Side-chain swaps in an antibody against a Microviridae nonstructural protein

The target is a nonstructural protein from unclassified Microviridae, possibly just one domain of it: MKLFSVFDSKASTFCIPFVSQNDSTALRDFAHAASDRNLEIGKYPTDFSLFRIGSFDKTTGVVVPEATPVSLGVAASLINFEG

The starting antibody Fv, with heavy (H:) and light (L:) chains each numbered sequentially, is: VH: QVQLVQSGAEVKKPGASVKVSCKASGYTTTGSAIHWVRQAPGQGLEWMGYILPHIDSAEYNQKFKDRVTMTRDTSTSTVYMELSSLRSEDTAVYYCARTLIIDGVIDYWGQGTLVTVSS VL: DVVMTQSPLSLPVTLGQPASISCRSSQSLLDSSGYTALHWFQQRPGQSPRRLIYKVSNRASGVPDRFSGSGSGTDFTLKISRVEAEDVGVYYCSQSLDDIPTFGGGTKVEIK

Co-folded model of the target and the binder:
């Protein structure tokens, strides 16, 4: 499992972290949120970025942080897919 | 038109490495993944891993984790799969295949690259 | 490690007759969004695979309506209502949970 958080650049804060299986599944959830205009991420997609912040070992219960949060992209870059 | 064009066939000796390219055209690579899937002669499909070309992120099948590396060149919209320490059982056609991150389903395949490993 | 099991391995059919291919997964393919991540690919002789059916029953663009998919849970079926000569090839079921696909062993469809 990997750990992620959304950074709000206007508030200068990371949101409550969440788990996802891998970077691809986290990016899918983030892209859906970025496409939803009822959510703050969808209203202001230039202000929010997804980061991978660590991993979680289900066997040991240990959280291992990334040395630094790894940017997976700004929400605005994910709302203009073409097929 | 979405297209994935792969590099040409390769013949290698055991212990060597191979690097196969996959050039994408007809779409913007942001928001997509490229998977690598191989097919040994007369056999089925085996997933090797994926790369997210817009970021430096890859996920590998545990079977290959110590021998496979996937990289990208964003300026040419090209991804690469490198398989090292080749064995005769690595003889296969290697495919790249696209998914859109939003749905995760393979929708387009490259033409395949035959890699033959023989002594 | 989601294991996909297809049957039969070989399926000789007469032109114009129906064909049916079975696929079973080692676990449920229902994802957190409520979709079932089961897909079918067709590989004609000498060609790359192409997407045929996605998410159980949706035909990909350009796929004739003689192809249909069904199933739920762990048991899935691909049907060809009237087999044509161009339907010769190997058919693979696949799952895409967690964006890590696995494939069935394939079913070779031949004209007898």
């Amino acid at each position: 499992m990997k750990l992620f958080s959304v950074f709000d650049s206007k508030a200068s804060t990371f949101c409550i972290p969440f788990v996802s299986q891998n970077d691809s599944t986290a990016l899918r959830d983030f892209a859906h949120a970025a496409s939803d205009r009822n959510l703050e991420i969808g209203k202001y997609p230039t202000d929010f970025s997804l980061f991978r912040i660590g991993s979680f070992d289900k066997t040991t219960g240990v959280v291992v942080p990334e040395a630094t949060p790894v940017s997976l992209g700004v929400a605005a870059s994910l709302i203009n897919f073409e097929g | 038109q979405v297209q994935l064009v792969q590099s040409g066939a390769e013949v290698k000796k055991p212990g060597a490495s191979v690097k196969v390219s996959c050039k994408a055209s007809g779409y913007t690579t942001t928001g997509s993944a490229i998977h690598w899937v191989r097919q040994a002669p007369g056999q089925g499909l085996e997933w090797m891993g994926y790369i997210l070309p817009h970021i430096d992120s890859a996920e590998y099948n545990q079977k290959f984790k110590d021998r496979v590396t996937m990289t990208r060149d964003t300026s040419t919209s090209t991804v690469y799969m490198e398989l090292s320490s080749l064995r005769s059982e690595d003889t296969a056609v290697y495919y790249c295949a696209r998914t859109l991150i939003i749905d995760g389903v393979i929708d387009y395949w490259g033409q395949g690259t035959l890699v033959t490993v023989s002594s | 490690d989601v294991v996909m099991t297809q049957s039969p391995l070989s399926l000789p059919v007469t032109l114009g007759q129906p064909a049916s291919i079975s696929c079973r997964s080692s676990q449920s393919l229902l994802d957190s969004s409520g979709y079932t991540a089961l897909h079918w690919f067709q590989q004609r002789p000498g060609q790359s695979p192409r997407r045929l059916i996605y998410k159980v029953s949706n035909r990909a663009s350009g796929v004739p309506d003689r192809f249909s998919g069904s199933g739920s849970g762990t048991d899935f079926t691909l049907k060809i209502s009237r087999v044509e000569a161009e339907d010769v090839g190997v058919y693979y079921c696949s799952q895409s949970l967690d964006d890590i696909p696995t494939f069935g062993g394939g079913t070779k469809v031949e004209i007898k």

All structures and outcomes here are computed rather than measured, and real binding may differ.

1. With L:D99G, the modelled complex seems about as tightly bound as the starting template. In CDR-L3, L:Asp99 forms a salt bridge with target Arg28 and a hydrogen bond with target Ser24. Glycine gives up both, but new hydrogen bonds from L:Ser32 and L:Ser33 to target Asp29 and His32 may compensate. The template stays.

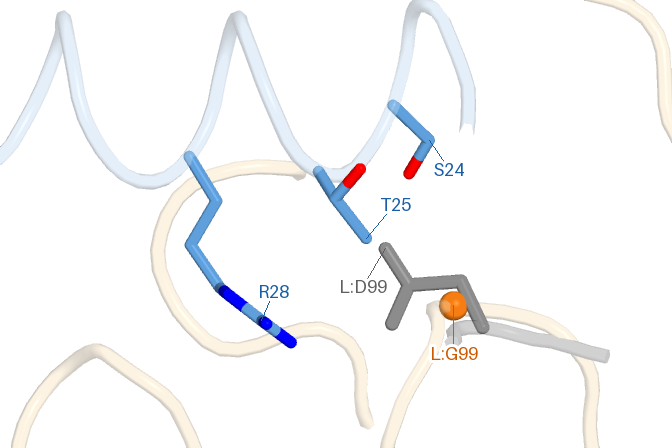
L:D99G beside target Ser24, Thr25 and Arg28, with the old side chain gray, the new one orange and target residues blue. The close-ups each come from a single predicted structure, whose polar contacts are dashed; the text goes by what most predictions agree on, which may be fewer bonds.

2. The predicted outcome of H:Y50R + H:I55E is a large loss of binding. In the template's CDR-H2, H:Tyr50 hydrogen-bonds to target Asn22 and the Ser24 backbone, while H:Ile55 rests against target Leu72. The variant cannot be placed reliably, so its contacts are unknown. Charges may suit these uncharged partners poorly, and neither swap is kept.

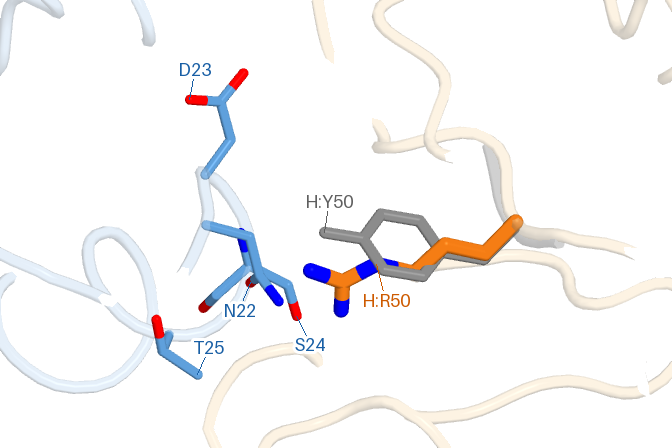
H:Y50R, laid onto the template's pose, near target Asn22, Asp23 and Ser24.

3. The H:Y50T + H:H54V variant is predicted to be less able to bind the target. Threonine is probably too short to replace the tyrosine's bonds to target Asn22 and Ser24. H:His54 only grazes target Leu27 and Leu72, and valine makes no lasting contact. A new salt bridge from L:Asp31 to target Arg28 does not rescue the pair, which is dropped.

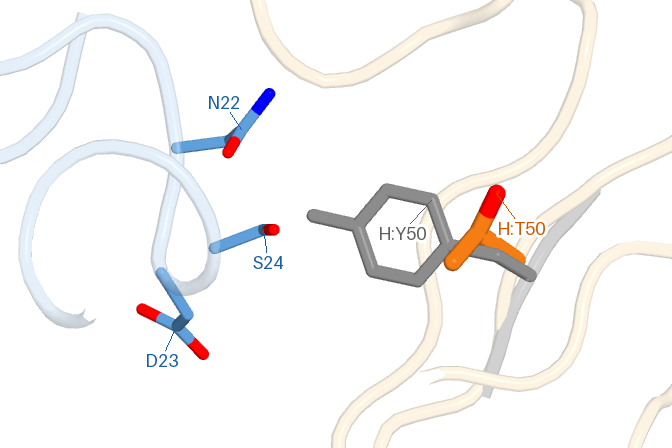
H:Y50T near target Asn22, Asp23 and Ser24.

4. Carrying H:G31R + H:I102V, the modelled complex appears about as stable as the template. In CDR-H1, arginine reaches target Asn80 and Phe81, where glycine offers almost nothing. In CDR-H3, the smaller valine keeps Phe81 and forms a backbone hydrogen bond to target His32, but loses isoleucine's packing against Ala31 and His32. Gains and losses may cancel, and the template is unchanged.

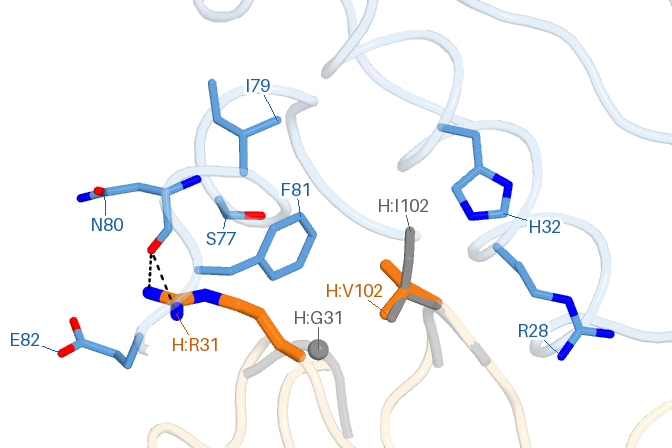
H:G31R + H:I102V with target His32, Asn80 and Phe81.

5. With H:D103E + L:D99G, the predicted complex seems roughly as tightly bound. H:Asp103 merely brushes target Arg28, and the longer glutamate finds no consistent partner. Glycine again sheds the Arg28 salt bridge while the CDR-L1 serines bond to target Asp29 and His32. Neither swap carries forward.

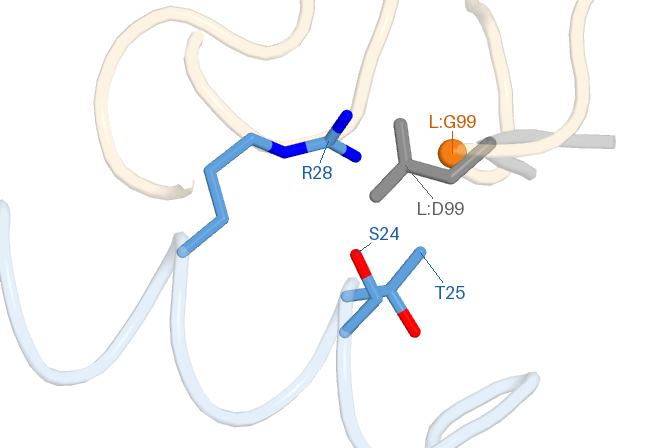
L:D99G beside target Ser24, Thr25 and Arg28.

6. The computed outcome of H:A33I is a gain in binding. Alanine at this CDR-H1 position falls short of the target, whereas isoleucine reaches target Ser24. Hydrogen bonds also appear from H:Tyr50 to Ser24 and from the H:Ile101 backbone to target Arg28. The branched side chain probably fills a gap and settles its neighbours. This candidate becomes the template.

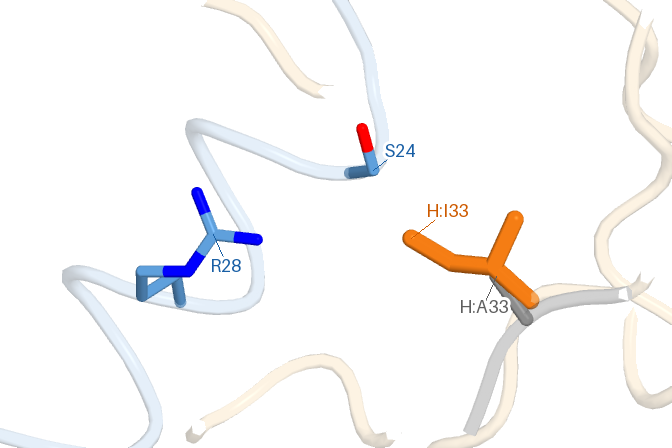
H:A33I with target Ser24 and Arg28.

7. The H:E59K variant is expected to be far less able to bind the target. H:Glu59, in CDR-H2, forms a salt bridge with target Lys2 and lies against Asn22. Lysine loses the bridge and probably repels Lys2, and H:Ile33 and H:Leu52 also lose their hold on target Ser24. The glutamate stays.

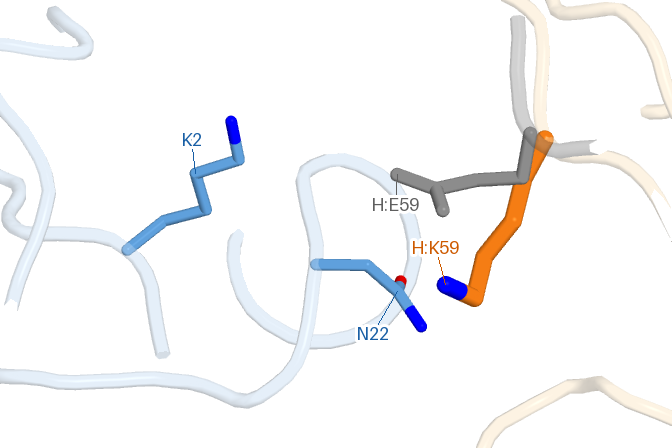
H:E59K with target Lys2 and Asn22.

8. Carrying H:G31W + L:S33R, the modelled complex appears more stable than the template. Where glycine hardly meets the target, tryptophan covers target Leu27, Ser77 and Leu78 and hydrogen-bonds to the Ser77 backbone. A large ring plausibly suits this leucine-rich patch. In CDR-L1, arginine turns serine's faint contact with target His32 into packing and a hydrogen bond. Either swap could supply the gain, and both enter the template.

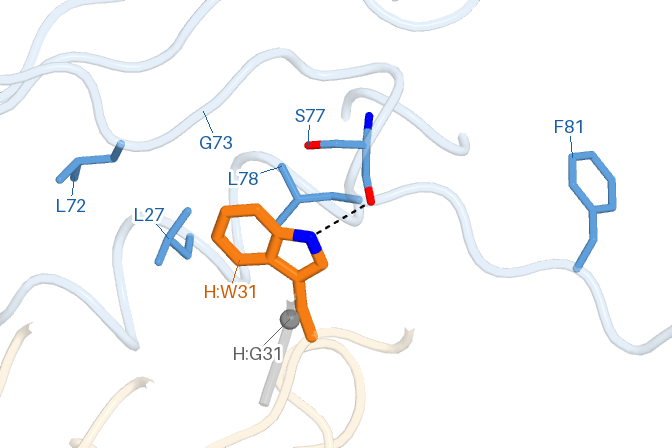
H:G31W with target Leu27, Ser77 and Leu78.

9. With H:Y50K + L:R33T, the predicted complex seems far more loosely bound. The swaps remove the tyrosine that bonds to target Asn22 and Ser24 and the arginine that holds target His32. No trustworthy pose emerges to show what replaces them. Every candidate lacking H:Tyr50 so far fares worse, though each carries a second swap. The template stands.

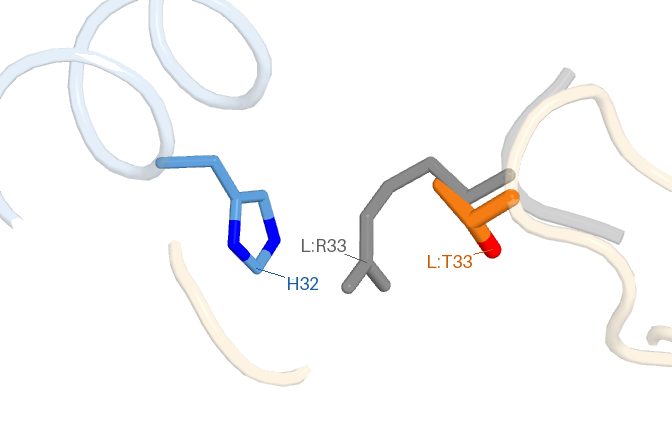
L:R33T, laid onto the template's pose, beside target His32.

10. The predicted outcome of H:I34M + L:D99G is a large loss of binding. Neither residue at H:34 contacts the target consistently, and glycine again forfeits the salt bridge to target Arg28. H:Trp31 loses target Leu27 and its bond to Ser77. Since L:D99G was tolerated earlier, methionine may be disturbing CDR-H1 from within, but the template has also changed since then. The pair is dropped.

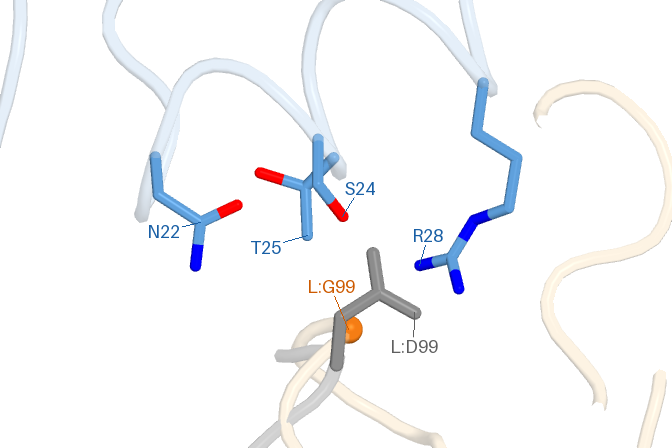
L:D99G near target Ser24, Thr25 and Arg28.

11. The H:L100I + H:I101M variant is predicted to be much less able to bind the target. In CDR-H3, position 100 loses a marginal contact with target Arg28. Methionine at 101 keeps target Ser24 and Leu27 but trades packing against Arg28 for Phe81. H:Ile33 and H:Tyr50 also loosen their grip on Ser24. These shifts do not fully explain so large a drop, and neither swap is kept.

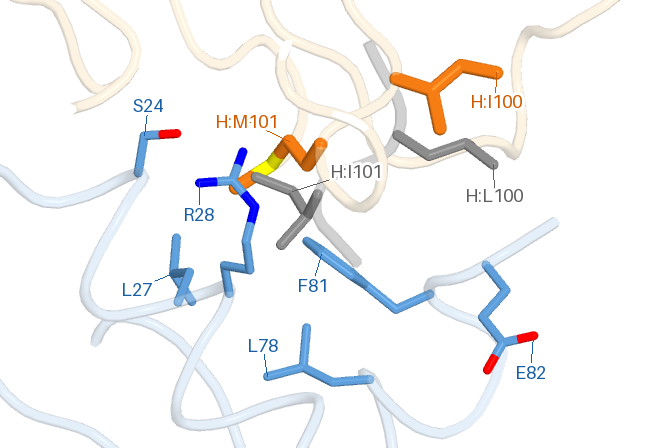
H:L100I + H:I101M with target Ser24, Leu27, Arg28 and Phe81.

12. Carrying H:L52I + L:A37Y, the computed complex appears more stable than the template. In CDR-H2, isoleucine keeps leucine's contacts with target Asp23 and Ser24 and adds Leu27. In CDR-L1, tyrosine reaches target Arg28, which alanine does not, and aromatic rings generally pair well with arginine. L:Arg33 exchanges its His32 hydrogen bond for a salt bridge with target Asp29, despite nearing the positive Arg28. Both swaps join the template, with their separate shares unknown.

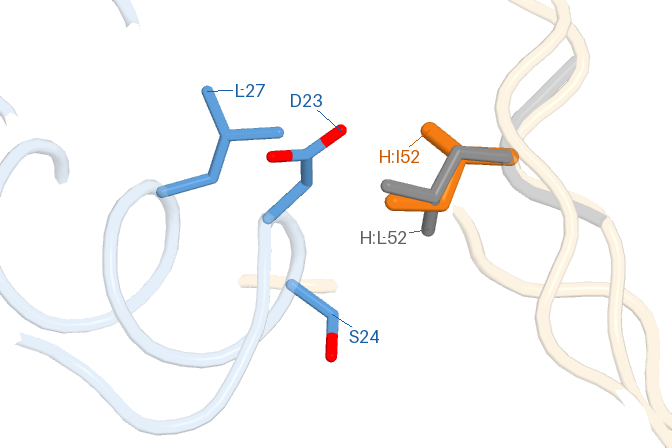
H:L52I with target Asp23, Ser24 and Leu27.

13. With L:Y37K + L:D99N, the modelled complex seems more loosely bound. Lysine replaces the ring against target Arg28 with a like charge. Asparagine still hydrogen-bonds to target Ser24 but cannot form the Arg28 salt bridge, and L:Arg33 loses target Asp29. The more positive surroundings probably suit Arg28 poorly, and the template stays.

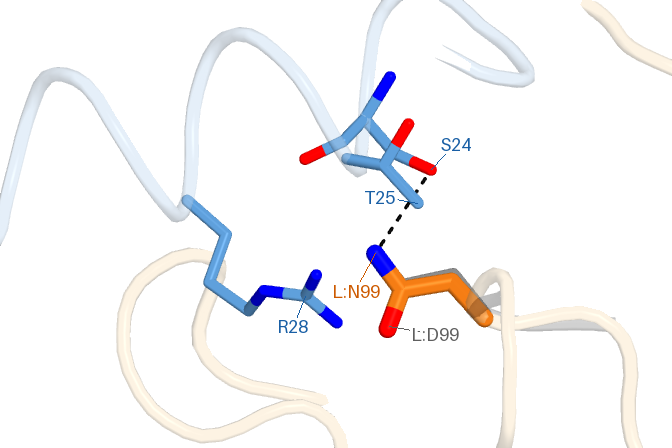
L:D99N beside target Ser24, Thr25 and Arg28.

14. The expected outcome of H:I102V + L:Y37G is a large loss of binding. Valine again gives up packing against target Ala31 and His32 while touching Phe81. Glycine leaves target Arg28 without the tyrosine ring, and the salt bridge from L:Arg33 to target Asp29 disappears. Valine was tolerated in candidate 4, so the missing ring is the likelier cause, though it is not tested alone. Both swaps are discarded.

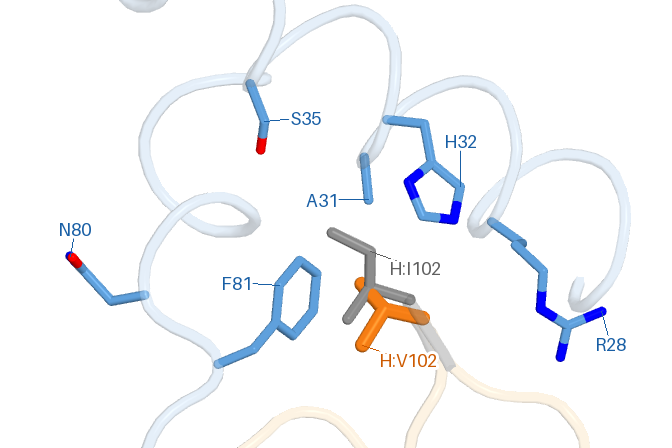
H:I102V with target Ala31, His32 and Phe81.

15. The H:I102Y + L:D99G variant is predicted to be better able to bind the target. Tyrosine preserves isoleucine's contacts with target Ala31 and His32 and adds a hydrogen bond to His32, which L:Tyr35 now also touches. Glycine loses the salt bridge to target Arg28, but the L:Ser96 backbone picks up that residue. The gain comes despite lost hydrogen bonds from H:Trp31 to target Ser77 and from H:Tyr50 to target Asn22. Tyrosine is a plausible contributor, though the swaps are not separated here. This candidate becomes the template.

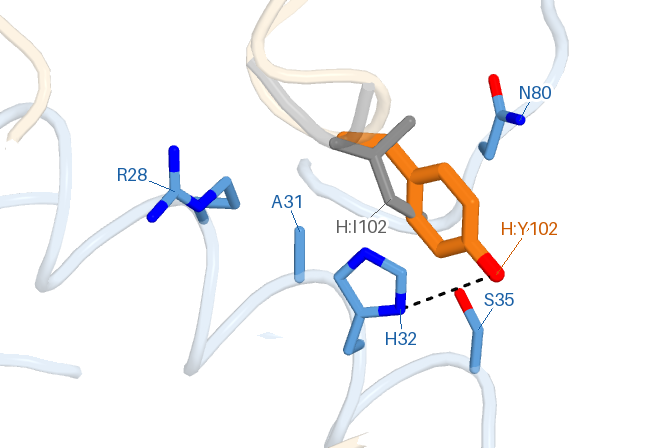
H:I102Y with target Arg28, Ala31 and His32.

The best design overall is candidate 15, which has a confidently modelled interface and is predicted to bind far better than the start. It carries H:G31W + H:A33I + H:L52I + H:I102Y + L:S33R + L:A37Y + L:D99G: VH: QVQLVQSGAEVKKPGASVKVSCKASGYTTTWSIIHWVRQAPGQGLEWMGYIIPHIDSAEYNQKFKDRVTMTRDTSTSTVYMELSSLRSEDTAVYYCARTLIYDGVIDYWGQGTLVTVSS VL: DVVMTQSPLSLPVTLGQPASISCRSSQSLLDSRGYTYLHWFQQRPGQSPRRLIYKVSNRASGVPDRFSGSGSGTDFTLKISRVEAEDVGVYYCSQSLDGIPTFGGGTKVEIK

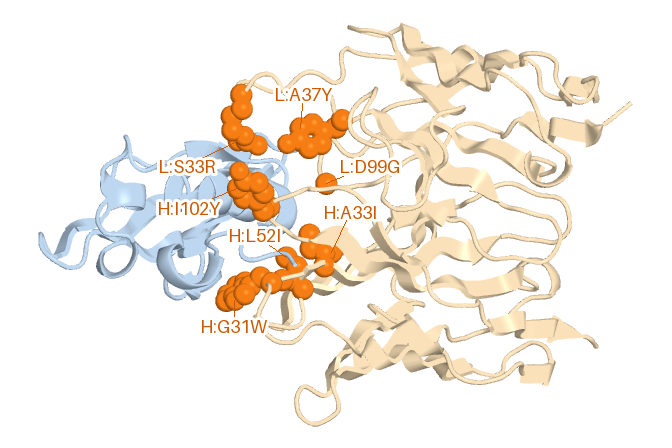
The final complex, with the target pale blue, the binder pale orange and side chains that differ from the start as orange spheres.

The predictions favor a binder that closely covers the target's helical stretch from Asp23 to His32. Around target Asn22 to Leu27, they favor branched hydrophobic residues at H:33, H:52 and H:101, tyrosine at H:50 and a hydrogen bond from H:Ser57 to Asp23. Target Leu72, Ser77 and Leu78 take a large aromatic at H:31, with H:Ile55 also on Leu72. Target Arg28 suits a ring at L:37 and backbone hydrogen bonds from CDR-L3, which may make the acid at L:99 dispensable. Target Asp29 and His32 suit arginine at L:33 and tyrosine at H:102. Among the gains, only H:A33I is shown on its own.

The predictions disfavor lysine at H:59 near target Lys2, although the glutamate's salt bridge is not evident in the final model. On evidence from paired swaps, they also disfavor replacing H:Tyr50, putting lysine or glycine at L:37, and altering the hydrophobic residues at H:34, H:100 and H:101.